# Designing a minibinder against an OmpA family protein

This site on an OmpA family protein from Nonomuraea poses a mixed chemical problem. Along an extended stretch of chain, acidic side chains lie among hydrophobic ones. A binder must satisfy backbone hydrogen-bonding groups and cover greasy surface while accommodating the charges in between.

Target sequence: MFRSLSLALTLVLAPTPQPSTPPGATGAVEDLVLPVEDIIGEVESLDGTESESKQGRQVTVALTSDVLFALDKWQLTAKARQRLKQVAEKVTAEGAGGVVKIEGHTDDQGSDSYNVTLSQRRAQAVQTVMRGLLGGAGVTLQARGYGESRPKLPNLVDGKPVEKNRAKNRRVEIVFTAKQ

Starting binder, 73 residues: ELSEMAKEFEENPEAFIEKMRKAAEEAGNKFKVTEYKGEDIVITRVELEIPREKGKEREPDERIIFERRRKPQ

The two are predicted to dock like this:
């Protein structure tokens, strides 16, 4: 289970200034002199199956479909239900009430219409479990499938599939408003 | 806080990357910068792996991620 985003960050930020030229990182790094359009901070499990981000008071918890469902299905596993219980506890402890969105996503494989249907069914399956877990907690659950239209990371880089990114795009996001 | 650090990344990306790299090196944590270039978007992704508390019960390690998204030239 993730710790508070604030707490995890504190453990990392005790740097010593260094004047030397840094070595290159894995992959290309471009100069960031161009205007910035979006900055996102996120905490992710090392296996990449789960993440949490916060922008203002909006909290997004993402769980990959590989953790939640069997291949091409929308039936939740026992492990998925345990994980959703932890997410529901977070929503109860930290949420302001109101709307909790459950948003299904796929990668770029398959047809648009198939992916919208699959993602909708997956979001609805998560909604059903979350409704039972949150019962009467002053929330309204909304489930929606987006198919492949809202990738988290590019499915293709230079025209080539990137399976690590596709795996992260196959996900369900649970979005709620934090108390503070 | 992540929002404060995200602002720092926005204001001076190169200095932020160097600061995070040095912190990771001193802590022995993995540090990675990846750039994804798409047709309509360029994503710079800064990843830092940190160990979780090492109690009797095992907890997974985490990765902190900062992304900057911009239009290509």
């Amino acid at each position: 289970m993730f710790r508070s985003l604030s707490l995890a960050l504190t453990l990392v930020l005790a740097p010593t200034p260094q004047p030397s030229t840094p070595p290159g990182a894995t992959g290309a790094v471009e100069d960031l002199v161009l205007p910035v359009e979006d900055i996102i901070g996120e905490v992710e499990s090392l296996d990449g199956t789960e993440s949490e981000s916060k922008q203002g008071r909006q909290v997004t918890v993402a769980l990959t479909s590989d953790v939640l469902f069997a291949l091409d299905k929308w039936q939740l596993t026992a492990k998925a239900r345990q994980r959703l219980k932890q997410v529901a506890e977070k929503v109860t402890a930290e949420g302001a009430g109101g709307v909790v969105k459950i948003e299904g996503h796929t990668d770029d494989q398959g047809s648009d219409s198939y992916n919208v249907t699959l993602s909708q069914r997956r979001a609805q399956a998560v909604q059903t479990v979350m409704r039972g877990l949150l019962g009467g907690a002053g929330v309204t659950l909304q489930a929606r499938g987006y198919g492949e239209s809202r990738p988290k990371l590019p499915n293709l880089v230079d025209g080539k599939p990137v399976e690590k990114n596709r795996a992260k795009n196959r996900r369900v996001e649970i979005v709620f408003t934090a108390k503070q | 806080e992540l929002s404060e650090m995200a602002k720092e990344f926005e204001e001076n990306p190169e200095a932020f990357i160097e600061k995070m790299r040095k912190a990771a090196e001193e802590a022995g944590n993995k540090f990675k910068v990846t750039e994804y270039k798409g047709e309509d978007i360029v994503i710079t992704r800064v990843e830092l792996e940190i160990p979780r508390e090492k109690g009797k019960e095992r907890e997974p390690d985490e990765r902190i991620i900062f992304e900057r998204r911009r239009k290509p030239q």

At the start, the binder's third strand pairs with the target backbone between Glu37 and Glu44, and its first helix rests against target Ile39 and Gly41. Every structure and binding effect described here is computed rather than measured. Each variant is made from the running best, and its changes are carried forward only if predicted binding improves.

## 1. F9P and E26I

Do F9P and E26I together do anything to binding at all?

Prediction: Yes, they weaken it. Binder Phe9, in the first helix, grazes target Ile39, and binder Glu26, in the second, grazes target Ala14. The variant cannot be placed reliably on the target. Proline may disrupt the helix, but the effects of the two changes cannot be separated.

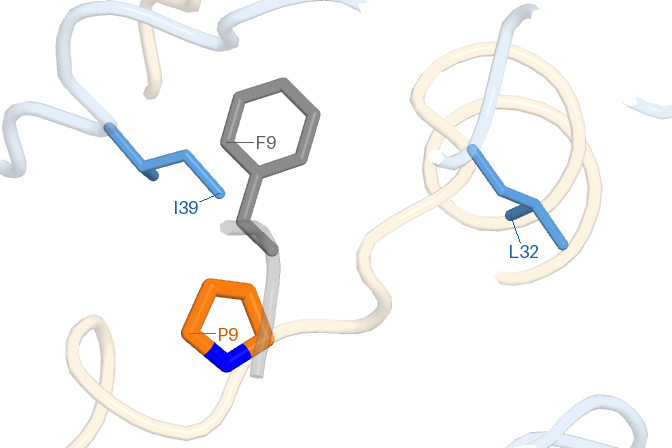
F9P is shown with target Leu32 and Ile39, the old side chain in gray, the new one in orange and target residues in blue. In every panel, a dashed line is a polar contact in that particular model; a bond that most other predictions lack is treated as absent in the text.

## 2. A23L

Does A23L improve binding, or is it a liability?

Prediction: Neither; it's neutral. In the binder's second helix, Ala23 brushes target Val12. With leucine, the binder shifts and brushes target Leu9 instead, trading one marginal contact for another.

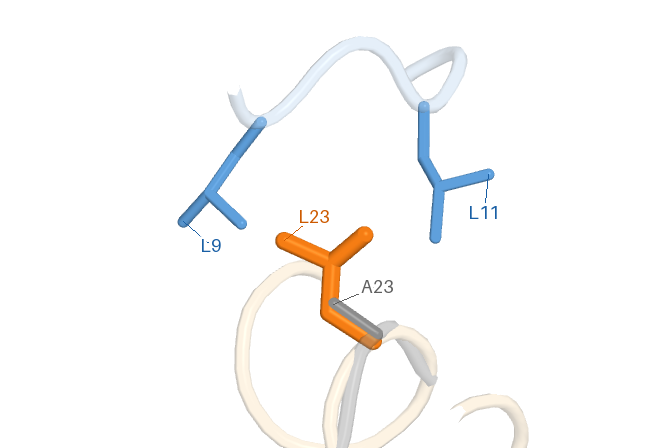
A23L is shown with target Leu9 and Leu11, the old binder overlaid on the new pose.

## 3. R21V

Is R21V deleterious to binding of the target?

Prediction: No, it is neutral. The binder shifts, but neither arginine nor valine at this second-helix position keeps hold of the target, which may explain why the charge is dispensable.

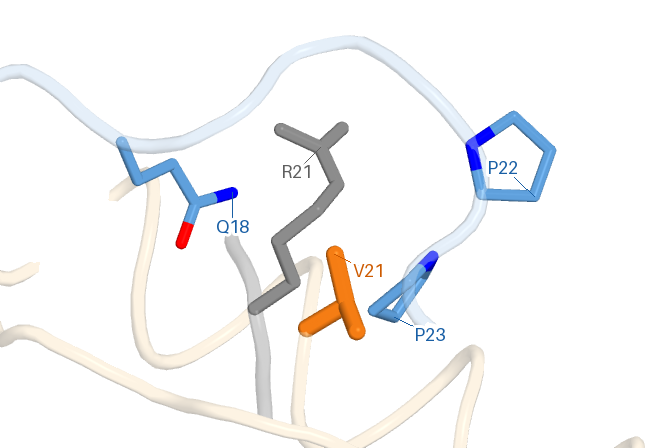
R21V is shown with target Gln18, Pro22 and Pro23.

## 4. F66D

Does the F66D variant bind the target more tightly than the running best?

Prediction: No; binding is far weaker. Binder Phe66, in the third strand, only lightly touches target Ile40 and Gly41, yet aspartate leaves no dependable bound arrangement. Such light contacts do not explain so large a loss. The ring may support the binder's own fold, and a carboxylate may be unwelcome beside an acidic strand.

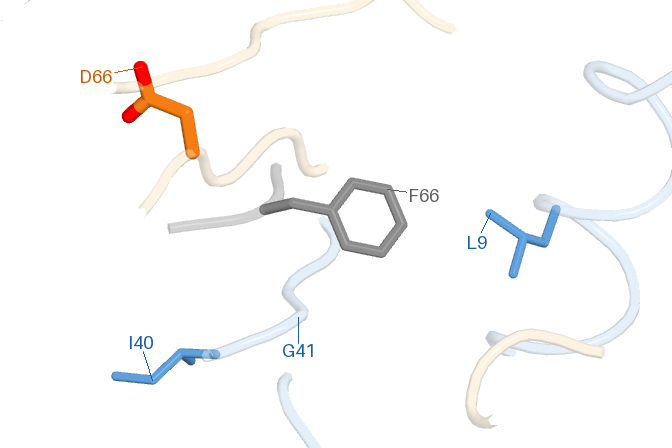
F66D is shown with target Leu9, Ile40 and Gly41, the variant overlaid on the earlier pose.

## 5. F9M

Does F9M do anything to binding at all?

Prediction: Not really, it's neutral. The first helix loses Phe9's faint contact with target Ile39, and the binder shifts. Methionine is hydrophobic and suits a helix, and its acceptance suggests that losing the ring does not by itself explain variant 1.

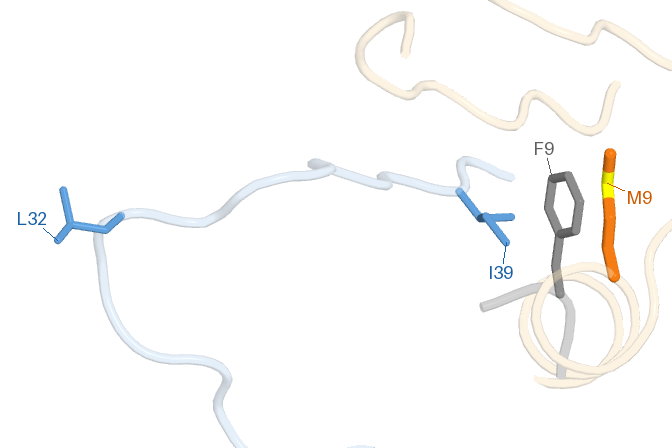
F9M is shown with target Leu32 and Ile39.

## 6. I65R

Does I65R improve binding, or is it a liability?

Prediction: It's a liability. Binder Ile65, in the third strand, pairs its backbone with target Glu42 and lies against Glu42 and Glu44. Arginine looks complementary to these acids, but the variant finds no convincing pose. Isoleucine's preference for strands and its fit against the glutamates' carbon stems may matter more than charge.

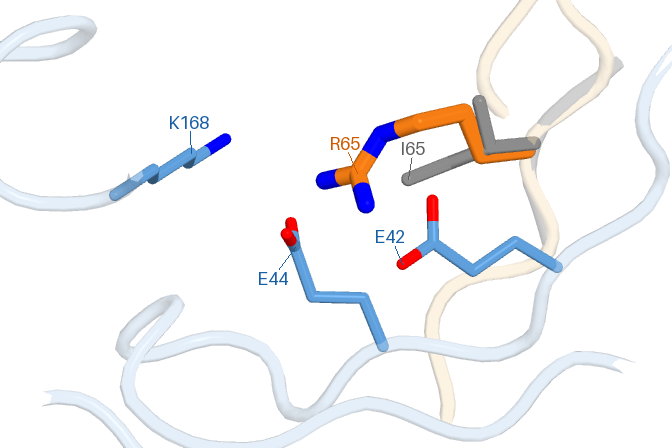
I65R is shown with target Glu42, Glu44 and Lys168, the variant overlaid on the earlier pose.

## 7. E10V

Is E10V deleterious to binding of the target?

Prediction: No, it is neutral. Although the pose shifts, valine in the first helix rests on target Ile39 as glutamate does. This contact appears to need only some carbon surface, which both supply.

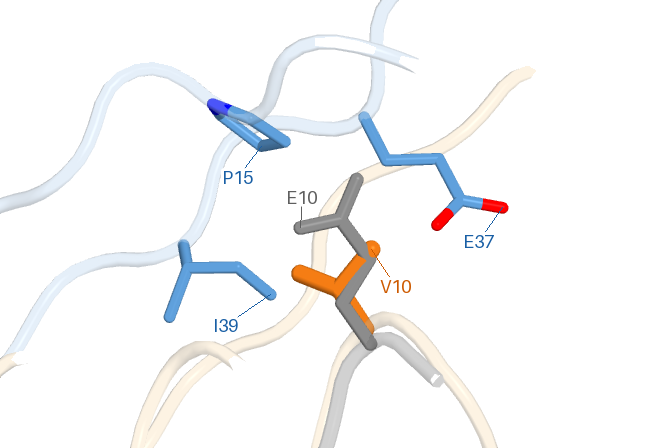
E10V is shown with target Pro15, Glu37 and Ile39, the old binder overlaid on the new pose.

## 8. R69Y and R70P

Does the variant with R69Y and R70P bind more tightly than the running best?

Prediction: No; binding is weaker. Near the end of the third strand, binder Arg69 pairs with the backbone of target Glu37 and Asp38 and hydrogen-bonds to that of target Lys152. Binder Arg70 leans on target Leu34. The variant has no reliable placement. Proline may distort the strand, or tyrosine may fail to replace arginine beside the acids; neither change is tested alone.

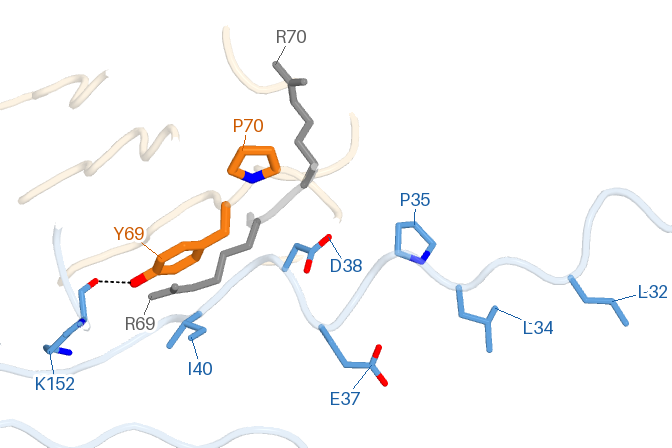
R69Y and R70P are shown with target residues including Leu34, Glu37, Asp38 and Lys152.

## 9. D61G

Does D61G do anything to binding at all?

Prediction: Yes, it strengthens it. Binder Asp61, in the loop before the third strand, lies against target Leu46 and bonds to its backbone, whereas glycine only skims target Ser45 and Leu46. Elsewhere, binder Tyr36 and Ile43 gain contact with target Leu153, and binder Gln73 with target Leu34. Glycine may relax the loop or usefully remove a charge near an acidic surface. D61G is carried forward.

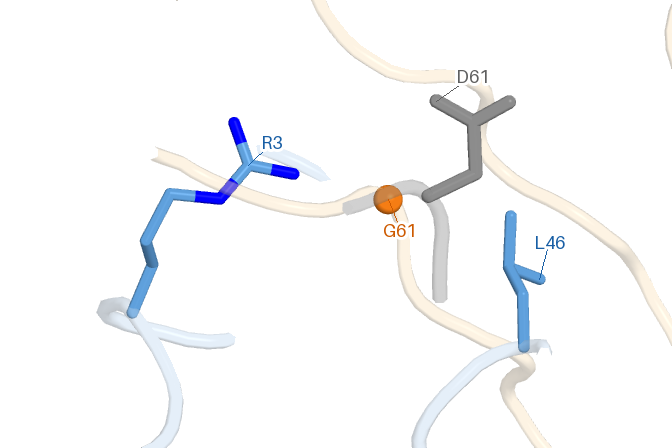
D61G is shown with target Arg3 and Leu46.

## 10. E67K

Does E67K improve binding, or is it a liability?

Prediction: It's a liability. Lysine keeps this third-strand position's backbone bond to target Ile40 and removes a like-charge pairing with target Glu42. However, binder Arg69, while gaining a salt bridge to target Asp38, loses its contact with target Ile40 and its bond to the backbone of target Lys152. That rearrangement may outweigh the electrostatic relief.

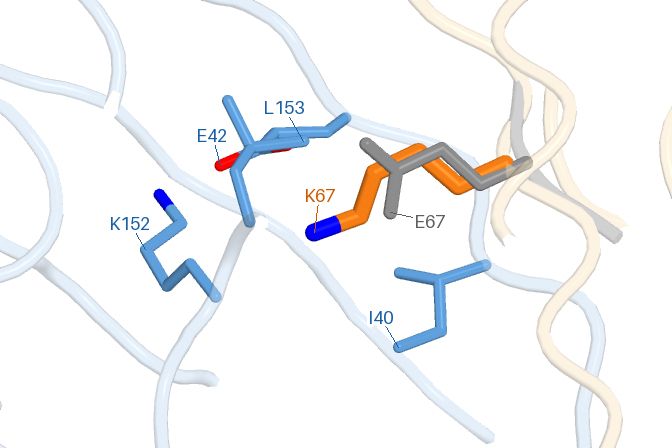
E67K is shown with target Ile40, Glu42, Lys152 and Leu153.

## 11. E62Q and I64L

Are E62Q and I64L together deleterious to binding of the target?

Prediction: No; they are advantageous. In the third strand, binder Gln62 keeps contact with target Phe2 and Val43, and rests against target Arg3 instead of bonding to its backbone. Binder residue 64 moves from target Leu5 to Ala8 and Val43. As the pose shifts, binder Lys19 reaches target Leu13, while the losses include binder Arg45's salt bridge to target Glu44. Less negative charge or better coverage of target Val43 could be responsible. Both changes join D61G in the running best.

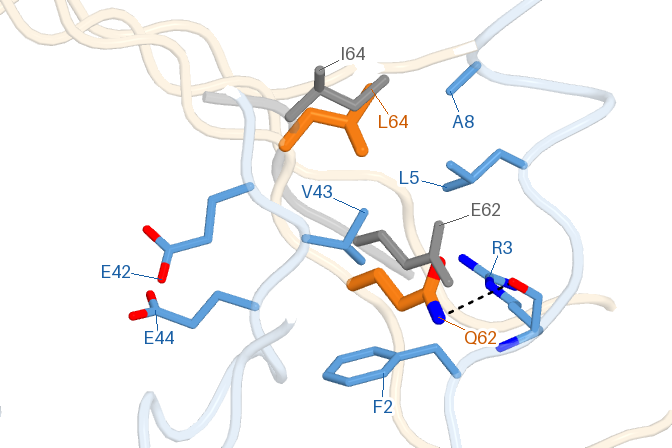
E62Q and I64L are shown with target residues including Phe2, Arg3, Leu5, Ala8 and Val43.

## 12. E53P

Does the E53P variant bind the target more tightly than the running best?

Prediction: No, binding is essentially unchanged. This binder loop position loses a glancing contact with target Arg3, and in the shifted pose binder Leu2 leaves target Leu5. Neither contact seems essential.

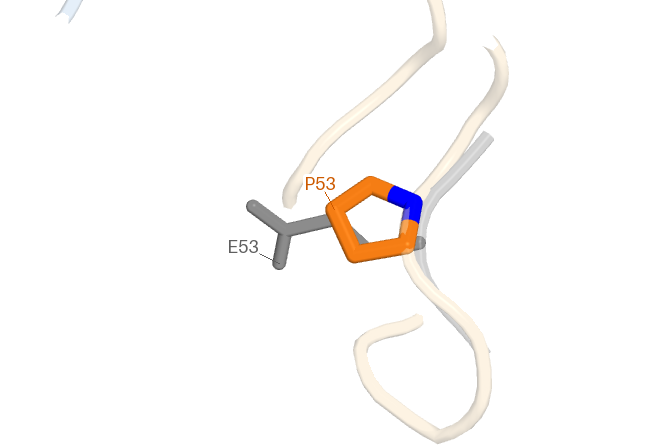
E53P is shown with the old binder overlaid on the new pose and no target residue near enough to draw.

## 13. A6I

Does A6I do anything to binding at all?

Prediction: Yes, it strengthens it. Binder Ala6, in the first helix, scarcely reaches target Ile39 and Gly41. Isoleucine settles against both and against target Lys54, with the binder in a different pose. The larger hydrophobic group plausibly fills the space over the target glycine, which has no side chain. A6I is carried forward.

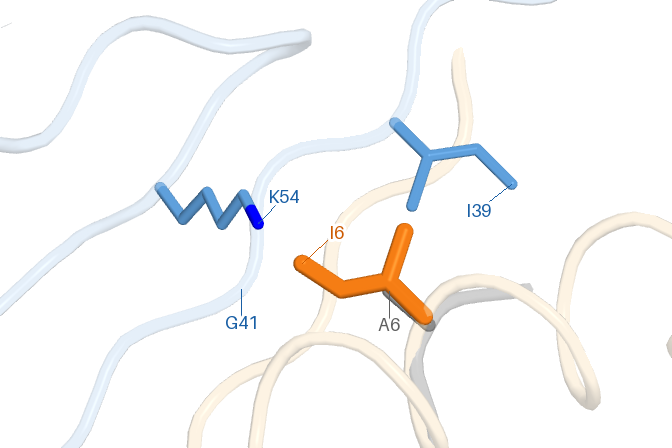
A6I is shown with target Ile39, Gly41 and Lys54, the old binder overlaid on the new pose.

## 14. A24G and P51K

Do A24G and P51K improve binding, or are they a liability?

Prediction: Neither; the pair is neutral. Binder position 24, in the second helix, has no lasting target contact before or after. Loop position 51 loses its slight touch on target Leu46, while a shift brings binder Leu2 against target Glu52. Both changed positions appear peripheral.

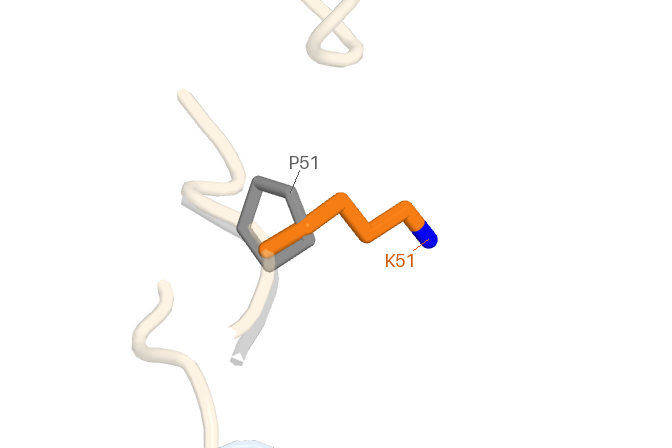
P51K is shown with the old binder overlaid on the new pose and no target residue near enough to draw.

## 15. V33L

Is V33L deleterious to binding of the target?

Prediction: No, it is neutral. The pose shifts, but neither side chain at this position in the binder's first strand steadily engages the target, so a conservative swap probably has little to alter.

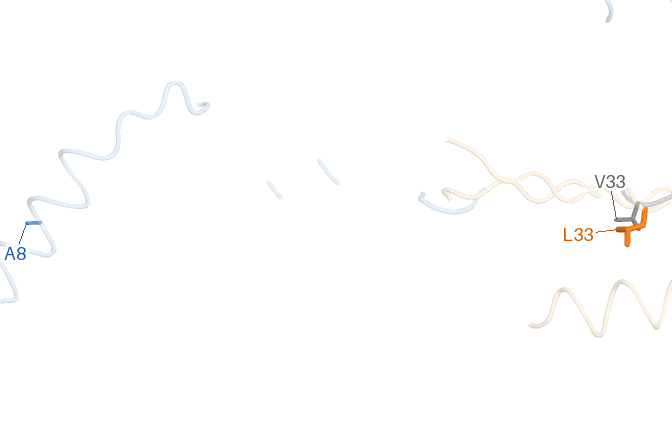
V33L is shown with target Ala8.

## What this target wants from a binder

The overall best is variant 13, carrying A6I, D61G, E62Q and I64L. It is predicted to bind far better than the starting design, with a confidently modelled interface.

Final sequence: ELSEMIKEFEENPEAFIEKMRKAAEEAGNKFKVTEYKGEDIVITRVELEIPREKGKEREPGQRLIFERRRKPQ

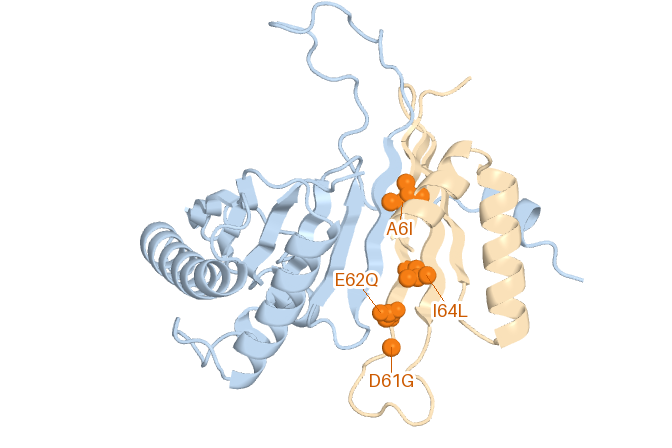
The final complex is shown with the target in pale blue, the binder in pale orange and side chains that differ from the start as orange spheres.

The predictions favor a binder that pairs with the target's strand. Binder Gly61, Arg63, Ile65, Glu67 and Arg69 bond backbone to backbone with target Leu46, Glu44, Glu42, Ile40 and Asp38, respectively, so the bond lost in variant 9 is back in the final model. Binder Arg63 also forms a salt bridge with target Glu44.

Among binder side chains, they favor flexible glycine at 61, the combination of Gln62 and Leu64 against target Val43, and hydrophobic Ile65 and Phe66 in mid-strand. In the first helix, they favor a sizeable hydrophobic group at position 6, covering target Ile39, Gly41 and Lys54, while position 10 accepts glutamate or valine.

The predictions argue against aspartate at binder position 66 above all, and against adding positive charge simply because the target is acidic, since both I65R and E67K lose ground. Proline within the contacting helix or strand is also suspect, though it appears there only alongside other changes.